# Designing a minibinder against a bacterial BLUF domain-containing protein

Target, a bacterial BLUF domain-containing protein: MRRIVYISTASGLAADEVARVVESAQRNNPERQITGFLLYNGRNFMQLIEGPKANLMSLMGTLARDPRHSGMLTLIDEPIDARSCPAWSMHHMRFPTNLVERRAAIDAELPLPISPQARQLVENFATLN

Starting binder: SKSEEERELERAKEKYKIRDKESARDAKDDIGLLQRIIAAIREEAKEKGGEEAERDLAWAEKLEKIVAEAKFYLAKFEEFLRRQ

This is the structural model for those sequences.
Amino acid sequence: MRRIVYISTASGLAADEVARVVESAQRNNPERQITGFLLYNGRNFMQLIEGPKANLMSLMGTLARDPRHSGMLTLIDEPIDARSCPAWSMHHMRFPTNLVERRAAIDAELPLPISPQARQLVENFATLN
Amino acid sequence: SKSEEERELERAKEKYKIRDKESARDAKDDIGLLQRIIAAIREEAKEKGGEEAERDLAWAEKLEKIVAEAKFYLAKFEEFLRRQ
């Protein structure tokens, strides 16, 4: 089983466009045994996905060919013994616009078993503009 | 067989999704964001000290290697554009 974290650029997506991305993942991920979450800050995506290696590699190929985003950087690609977020087919992790509250909100929402490296990526992505 | 330049351009496209001026600009944005995340990780490490700071600085170094590779392929693509 593997974990992948990546960032990409998809400038200026409307809320309903982001919702459609999330809904598609929620429909498709269970049959691929993929779980994860994503963040969108109005310009960049950051996504964490976990699942069987073959299924993740296939999904990464599809994402690399998807015209809705570009500039893809994989930050984590590692084997794991257990999932961080087994209940989430795809969770859209939202954060408040108030910067003072944002770090606490993200910290409260992140799964406790997530690695320190992945936690640092997510927390810093959420608090940088 | 393909030239080294053709292989570099294919890698930029396949791995980094760099294939035109717009996607190259987006790749610069991703790199810039990652550089800011690395800087934040290093700043946090100063506050921690000890083994935790050493782990964080090693992590920042791994992320810098990702930045360096992405910049290499972006530069190869931009050089190709200038010669067109």

All structures and binding effects here are computed predictions, not measurements.

## 1. Positions 26, 37 and 48

In this binder, histidine in place of Asp26, tyrosine in place of Ile37 and leucine in place of Lys48, all in helix 2, are predicted to reduce binding sharply.

Originally, Asp26 hydrogen-bonds to target Thr9 and Ser70, Ile37 rests against target Asn124, Phe125 and Leu128, and Lys48 only grazes the target. The new rings may be too bulky, but the mutant yields no reliable binding pose to check. The starting design remains the current lead.

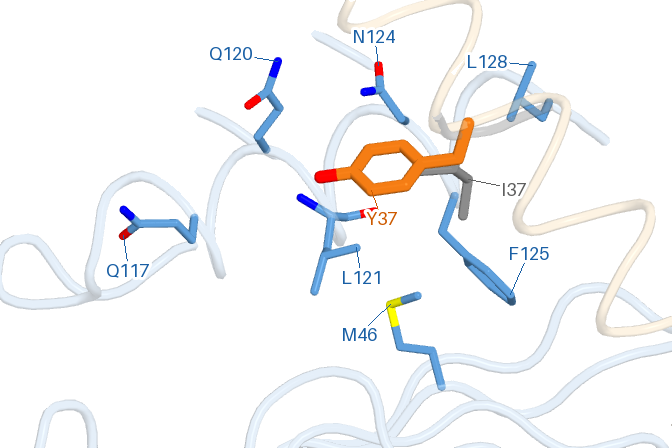
Tyrosine in place of Ile37 near target Asn124, Phe125 and Leu128, with the old side chain gray, the new one orange and target residues blue. These views use one predicted model apiece and draw its polar contacts as dashes; the text counts only contacts that most of the models share.

## 2. Position 30

Serine in place of Asp30, in helix 2, improves predicted affinity over the current lead.

The aspartate hydrogen-bonds to target Thr9 and Asn44 while pressed against hydrophobic Ile7 and Leu73. Serine keeps the Thr9 bond and both hydrophobic neighbors, and trades Asn44 for a bond to the target's Gly71 backbone. A small, neutral hydroxyl probably suits this partly greasy spot better than a carboxylate, which is costly to strip of water. This mutant becomes the current lead.

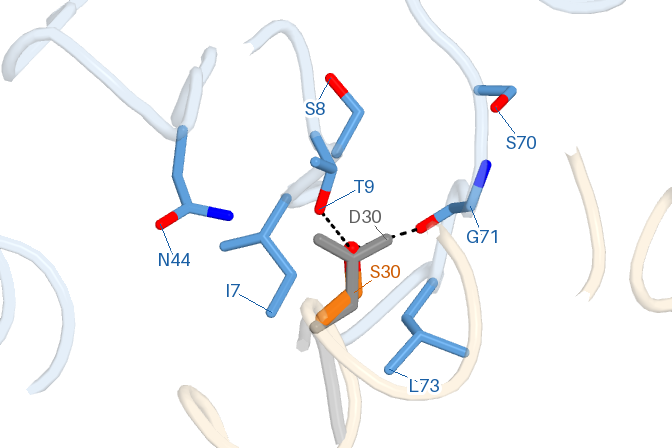
Serine in place of Asp30, with target Ile7, Thr9, Asn44, Gly71 and Leu73.

## 3. Positions 27, 33 and 59

On this prediction, glutamate in place of both Ala27 and Leu33, with phenylalanine in place of Trp59, would make binding about the same.

Glu27 leans on target Gly71. Glu33 keeps leucine's contacts with target Ile7, Asn44 and Phe125 and adds a hydrogen bond to Asn129. In helix 3, Phe59 still covers target Ile76, Gln117 and Leu121 but loses tryptophan's bond to the Gln117 backbone. Gains and losses may cancel, and nothing carries forward.

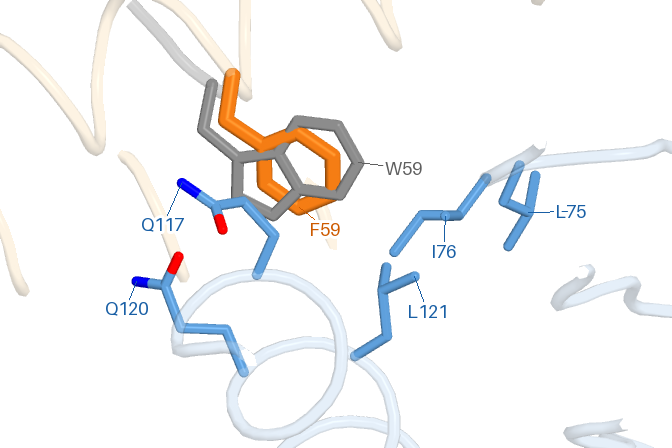
Phenylalanine in place of Trp59, with target Ile76, Gln117 and Leu121.

## 4. Positions 33, 40 and 56

Valine in place of Leu33, glycine in place of Ala40 and leucine in place of Asp56 appear neutral together in the model.

Val33 retains target Ile7 and Phe125 but no longer reaches Asn44, and Gly40 gives up most of alanine's contact with target Asn124. Leu56 lies against target Gln120, where aspartate made a hydrogen bond; binder Glu44 now supplies one, perhaps compensating. The current lead stays.

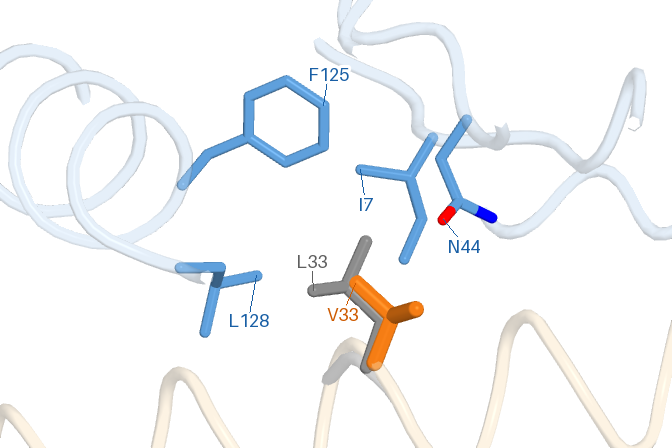
Valine in place of Leu33, with target Ile7, Asn44 and Phe125.

## 5. Positions 13, 17 and 59

Alanine in place of Lys13, glycine in place of Lys17 and leucine in place of Trp59 are not predicted to alter binding appreciably.

Position 13 makes no lasting target contact either way. Gly17, in the loop after helix 1, loses lysine's contact with target Ala64. Leu59 keeps target Gln117 and Leu121 but drops Ile76 and the hydrogen bond, suggesting that an aromatic ring is not essential here. None is kept.

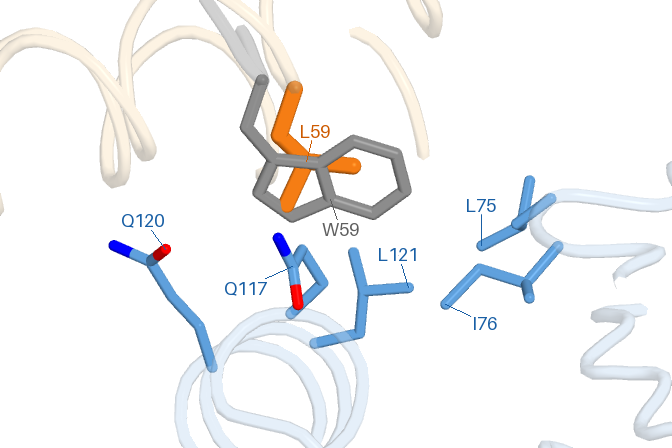
Leucine in place of Trp59, with target Ile76, Gln117 and Leu121.

## 6. Position 59

With phenylalanine in place of Trp59 on its own, computed affinity shows no real departure from the current lead.

The smaller ring covers the same target residues, Ile76, Gln117 and Leu121, while binder Leu63 shifts from target Leu121 to Leu75. Phenylalanine lacks the indole NH, so tryptophan's hydrogen bond to the Gln117 backbone seems dispensable. The current lead keeps Trp59.

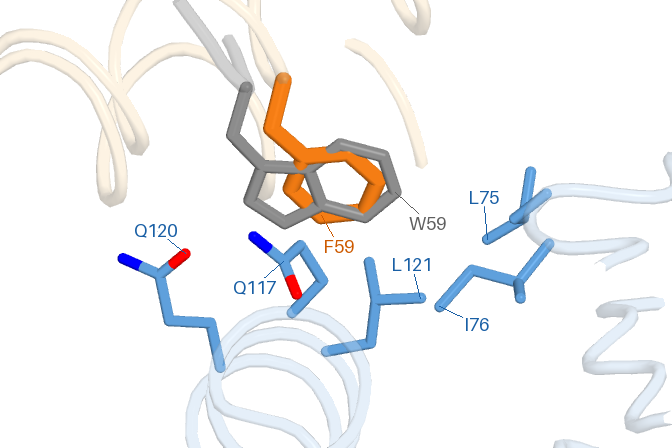
Phenylalanine in place of Trp59, with target Leu75, Ile76, Gln117 and Leu121.

## 7. Positions 32, 44 and 59

Leucine in place of Gly32, glutamine in place of Glu44 and phenylalanine in place of Trp59 would leave predicted binding essentially no different.

Neither residue at 32 engages the target, and Phe59 sits as before. Gln44 exchanges a salt bridge with target Arg103 for a hydrogen bond to Asn124, so that charge pair looks replaceable. The current lead is unchanged.

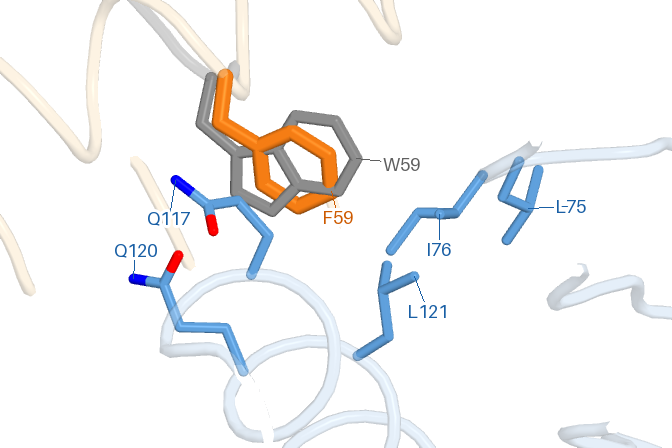
Phenylalanine in place of Trp59, beside target Ile76, Gln117 and Leu121.

## 8. Positions 17, 22 and 59

In the model, alanine in place of Lys17, arginine in place of Glu22 and phenylalanine in place of Trp59 appear to boost binding.

In the current lead, Lys17 touches only target Ala64. Ala17 also nestles against Ser70 and Met72 and forms a backbone-to-backbone hydrogen bond with target Gly71. Neighboring binder Tyr16 gains backbone bonds to target Gly71 and Met72. Arg22 loses glutamate's faint contact with target Ser70, and Phe59 keeps its usual partners.

A short side chain at 17 plausibly lets the backbones approach, although glycine brought no such gain in mutant 5. Phe59 alone was neutral, and neither other mutation is tested alone, so the credit stays shared. All three enter the current lead.

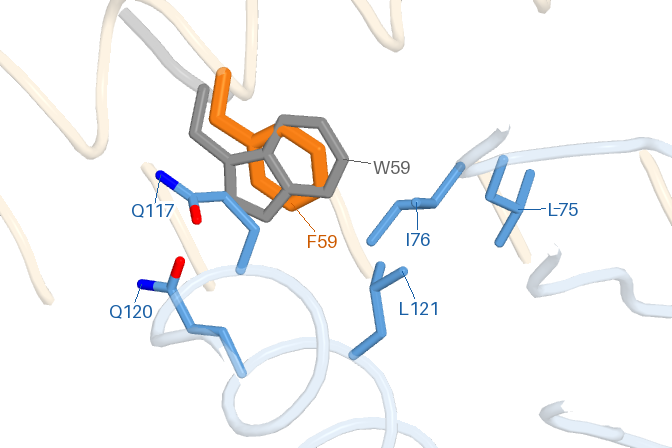
Phenylalanine in place of Trp59, near target Ile76, Gln117 and Leu121.

## 9. Positions 17, 34 and 41

Glutamate in place of both Ala17 and Leu34, with glycine in place of Ile41, is predicted to reduce binding.

Glu17 retains only target Ala64, and the backbone bonds from binder positions 16 and 17 disappear. Glu34 puts a charge against target Leu73 and Leu75, formerly covered by leucine. Gly41 loses most of isoleucine's contact with target Gln120 and may loosen helix 2. Any of these could contribute, and all are dropped.

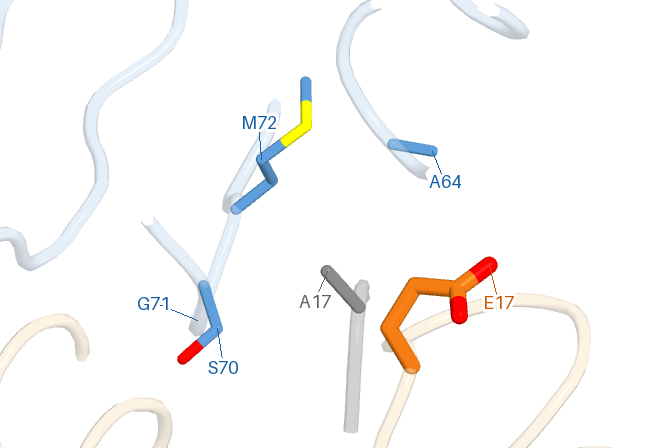
Glutamate in place of Ala17, with target Ala64, Ser70, Gly71 and Met72.

## 10. Positions 34, 44 and 55

With lysine in place of Leu34, glutamine in place of Glu44 and methionine in place of Arg55, predicted affinity declines steeply from the current lead.

Lys34 leaves target Leu75, lying against Ile7 and Leu73 and bonding to the Gly71 backbone. Gln44 again bonds to target Asn124, while Met55 loses arginine's contact with target Pro116. Gln44 was tolerated in mutant 7, and both mutants with a charge at 34 fare worse, so I suspect that hydrophobic patch, though nothing isolates it. The current lead stands.

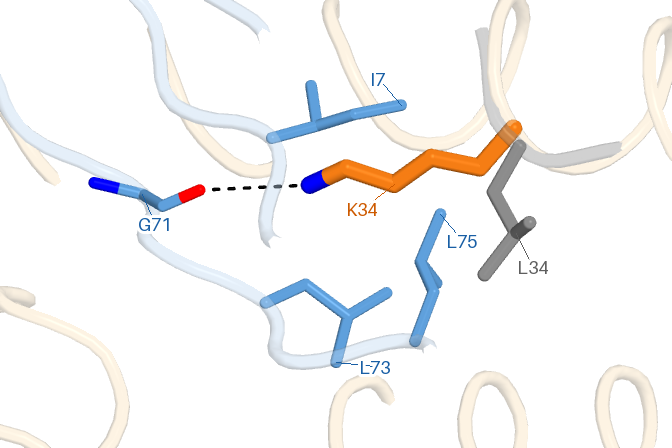
Lysine in place of Leu34, with target Ile7, Gly71, Leu73 and Leu75.

## 11. Positions 16, 27 and 30

On this prediction, tryptophan in place of Tyr16, valine in place of Ala27 and asparagine in place of Ser30 would make binding weaker.

Trp16 keeps target Leu73, but positions 16 and 17 lose their backbone bonds. Val27 presses on target Gly71, which alanine only brushed. Asn30 still bonds to target Thr9 and Gly71 and adds Asn44. All three are larger than what they replace, so together they may push the binder loop off the target. None is retained.

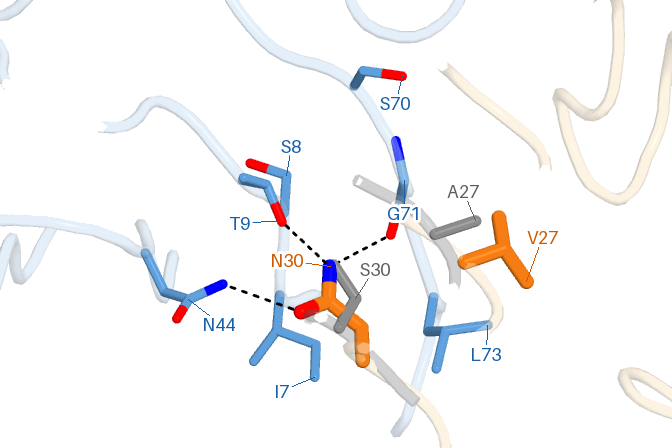
Asparagine in place of Ser30 and valine in place of Ala27, with target Thr9, Asn44, Gly71 and Leu73.

## 12. Position 19

Lysine in place of Arg19, in the binder loop, appears to be neutral for predicted binding.

Arginine hydrogen-bonds to the backbone of target Ala64, whereas lysine finds no stable partner. Binder Ala17 also loses its bond to target Gly71. Neither bond seems critical, and Arg19 stays.

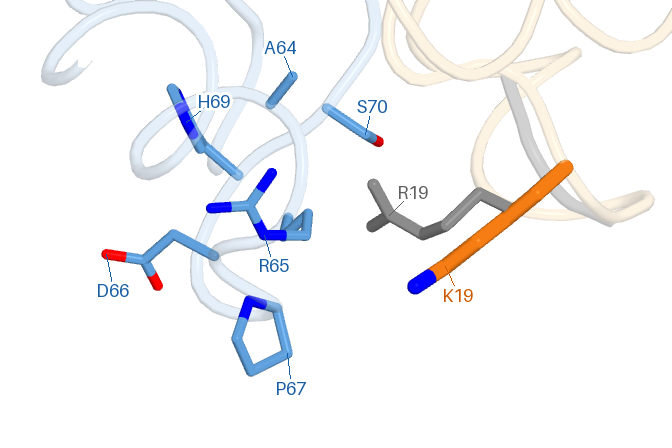
Lysine in place of Arg19, near target Ala64, Arg65 and Asp66.

## 13. Positions 17, 41 and 63

Proline in place of Ala17, lysine in place of Ile41 and valine in place of Leu63 are predicted to reduce binding greatly.

Pro17 still touches target Ala64 and Met72, but it has no backbone NH and restricts the loop's shape. The backbone bonds at 16 and 17 vanish, despite new ones from binder Lys15 to target Thr74. Lys41 leaves target Gln120 and brings positive charge near Arg103, while Val63 loses target Leu75. With several plausible culprits, the whole set is discarded.

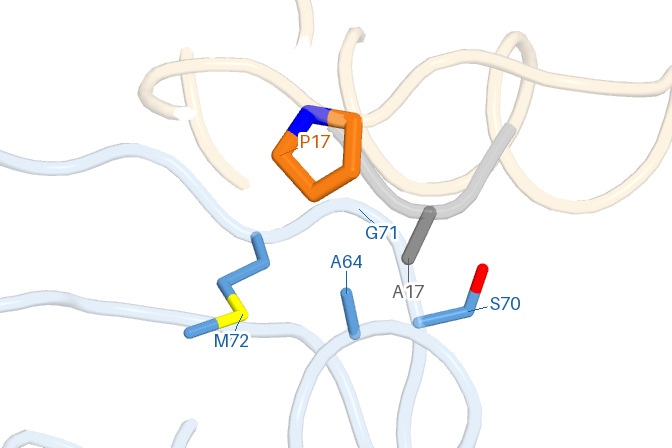
Proline in place of Ala17, with target Ala64, Ser70, Gly71 and Met72.

## 14. Position 16

Isoleucine in place of Tyr16, in helix 1, lowers computed affinity relative to the current lead.

Ile16 keeps tyrosine's backbone bonds and its contact with target Leu73, and adds side-chain contact with Met72. Binder Ala17 loses its bond to target Gly71, but that also happened harmlessly in mutant 12. The contacts therefore don't explain the decline; tyrosine's shape may simply fit better. Tyr16 stays.

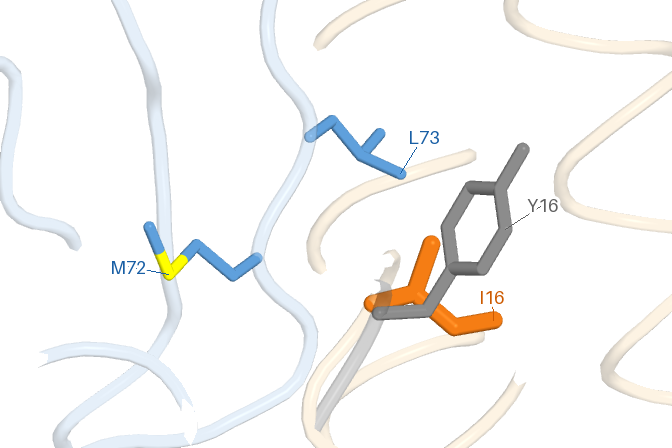
Isoleucine in place of Tyr16, with target Met72 and Leu73.

## 15. Positions 15, 55 and 66

Leucine in place of Lys15, tyrosine in place of Arg55 and glutamine in place of Ile66 would make predicted binding much the same.

Position 15 only skims target Met72 either way. Tyr55 rests on target Gln117 instead of Pro116. Gln66 swaps hydrophobic contact with target Leu75 for a hydrogen bond to the Thr74 backbone, possibly an even trade. The current lead holds.

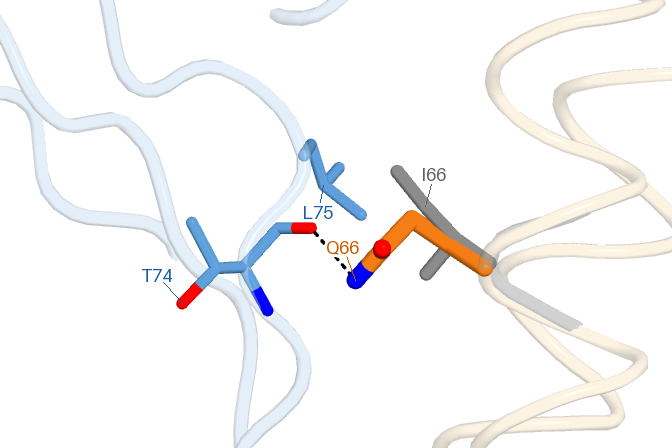
Glutamine in place of Ile66, with target Thr74 and Leu75.

## 16. Positions 26, 36 and 63

Glutamine in place of Asp26, glutamate in place of Arg36 and methionine in place of Leu63 appear neutral in the model.

Gln26 preserves the hydrogen bonds to target Thr9 and Ser70, suggesting that a negative charge is optional there. Glu36 largely loses arginine's hold on target Leu128, and Met63 contacts target Leu121 instead of Leu75. None carries forward.

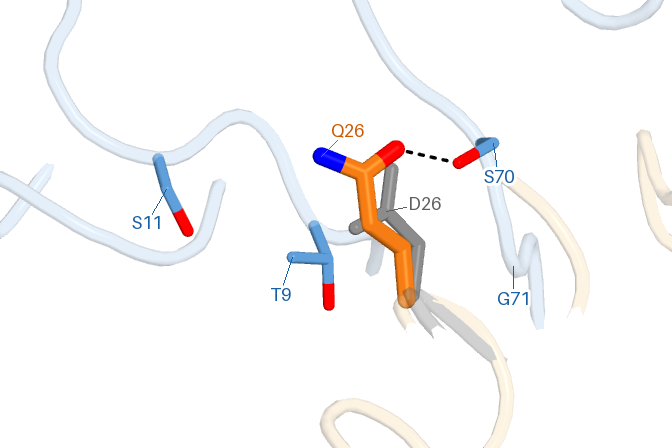
Glutamine in place of Asp26, with target Thr9 and Ser70.

## What the predictions favor for this target

The best design is mutant 8, carrying Ala17, Arg22, Ser30 and Phe59. It has a confidently modelled interface and is predicted to bind far better than the start.

Final binder: SKSEEERELERAKEKYAIRDKRSARDAKDSIGLLQRIIAAIREEAKEKGGEEAERDLAFAEKLEKIVAEAKFYLAKFEEFLRRQ

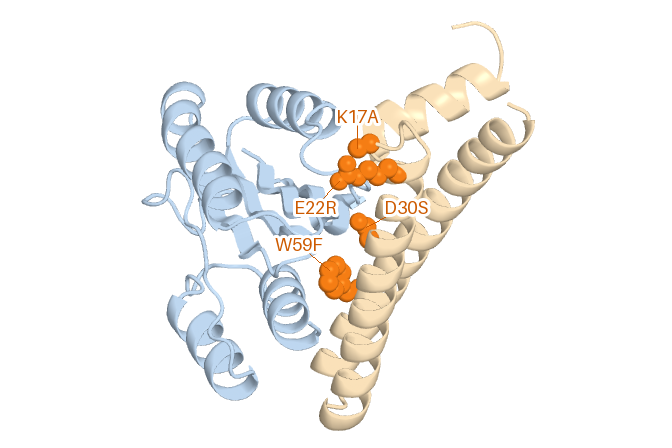
The final complex, with the target pale blue, the binder pale orange and side chains that differ from the start as orange spheres.

The predictions favor close backbone contact with target Gly71 and Met72, using tyrosine at binder position 16 and alanine at 17. Near target Thr9, they favor a small, neutral hydrogen-bonding residue at 30 and aspartate or glutamine at 26. Serine at 30 is the only gain traced to a single mutation.

Hydrophobic binder residues cover much of the rest: Leu34 on target Leu73 and Leu75, Ile37 on Asn124 and Leu128, Ile41 on Gln120, and Phe59 on Ile76 and Leu121, where tryptophan does about as well. Binder positions 19, 33, 36, 44, 56 and 66 look more forgiving.

Avoid isoleucine at 16. On weaker evidence from combined mutations, also avoid charge at 34, glutamate or proline at 17, glycine or lysine at 41, added bulk across 16, 27 and 30, and rings at 26 and 37 together.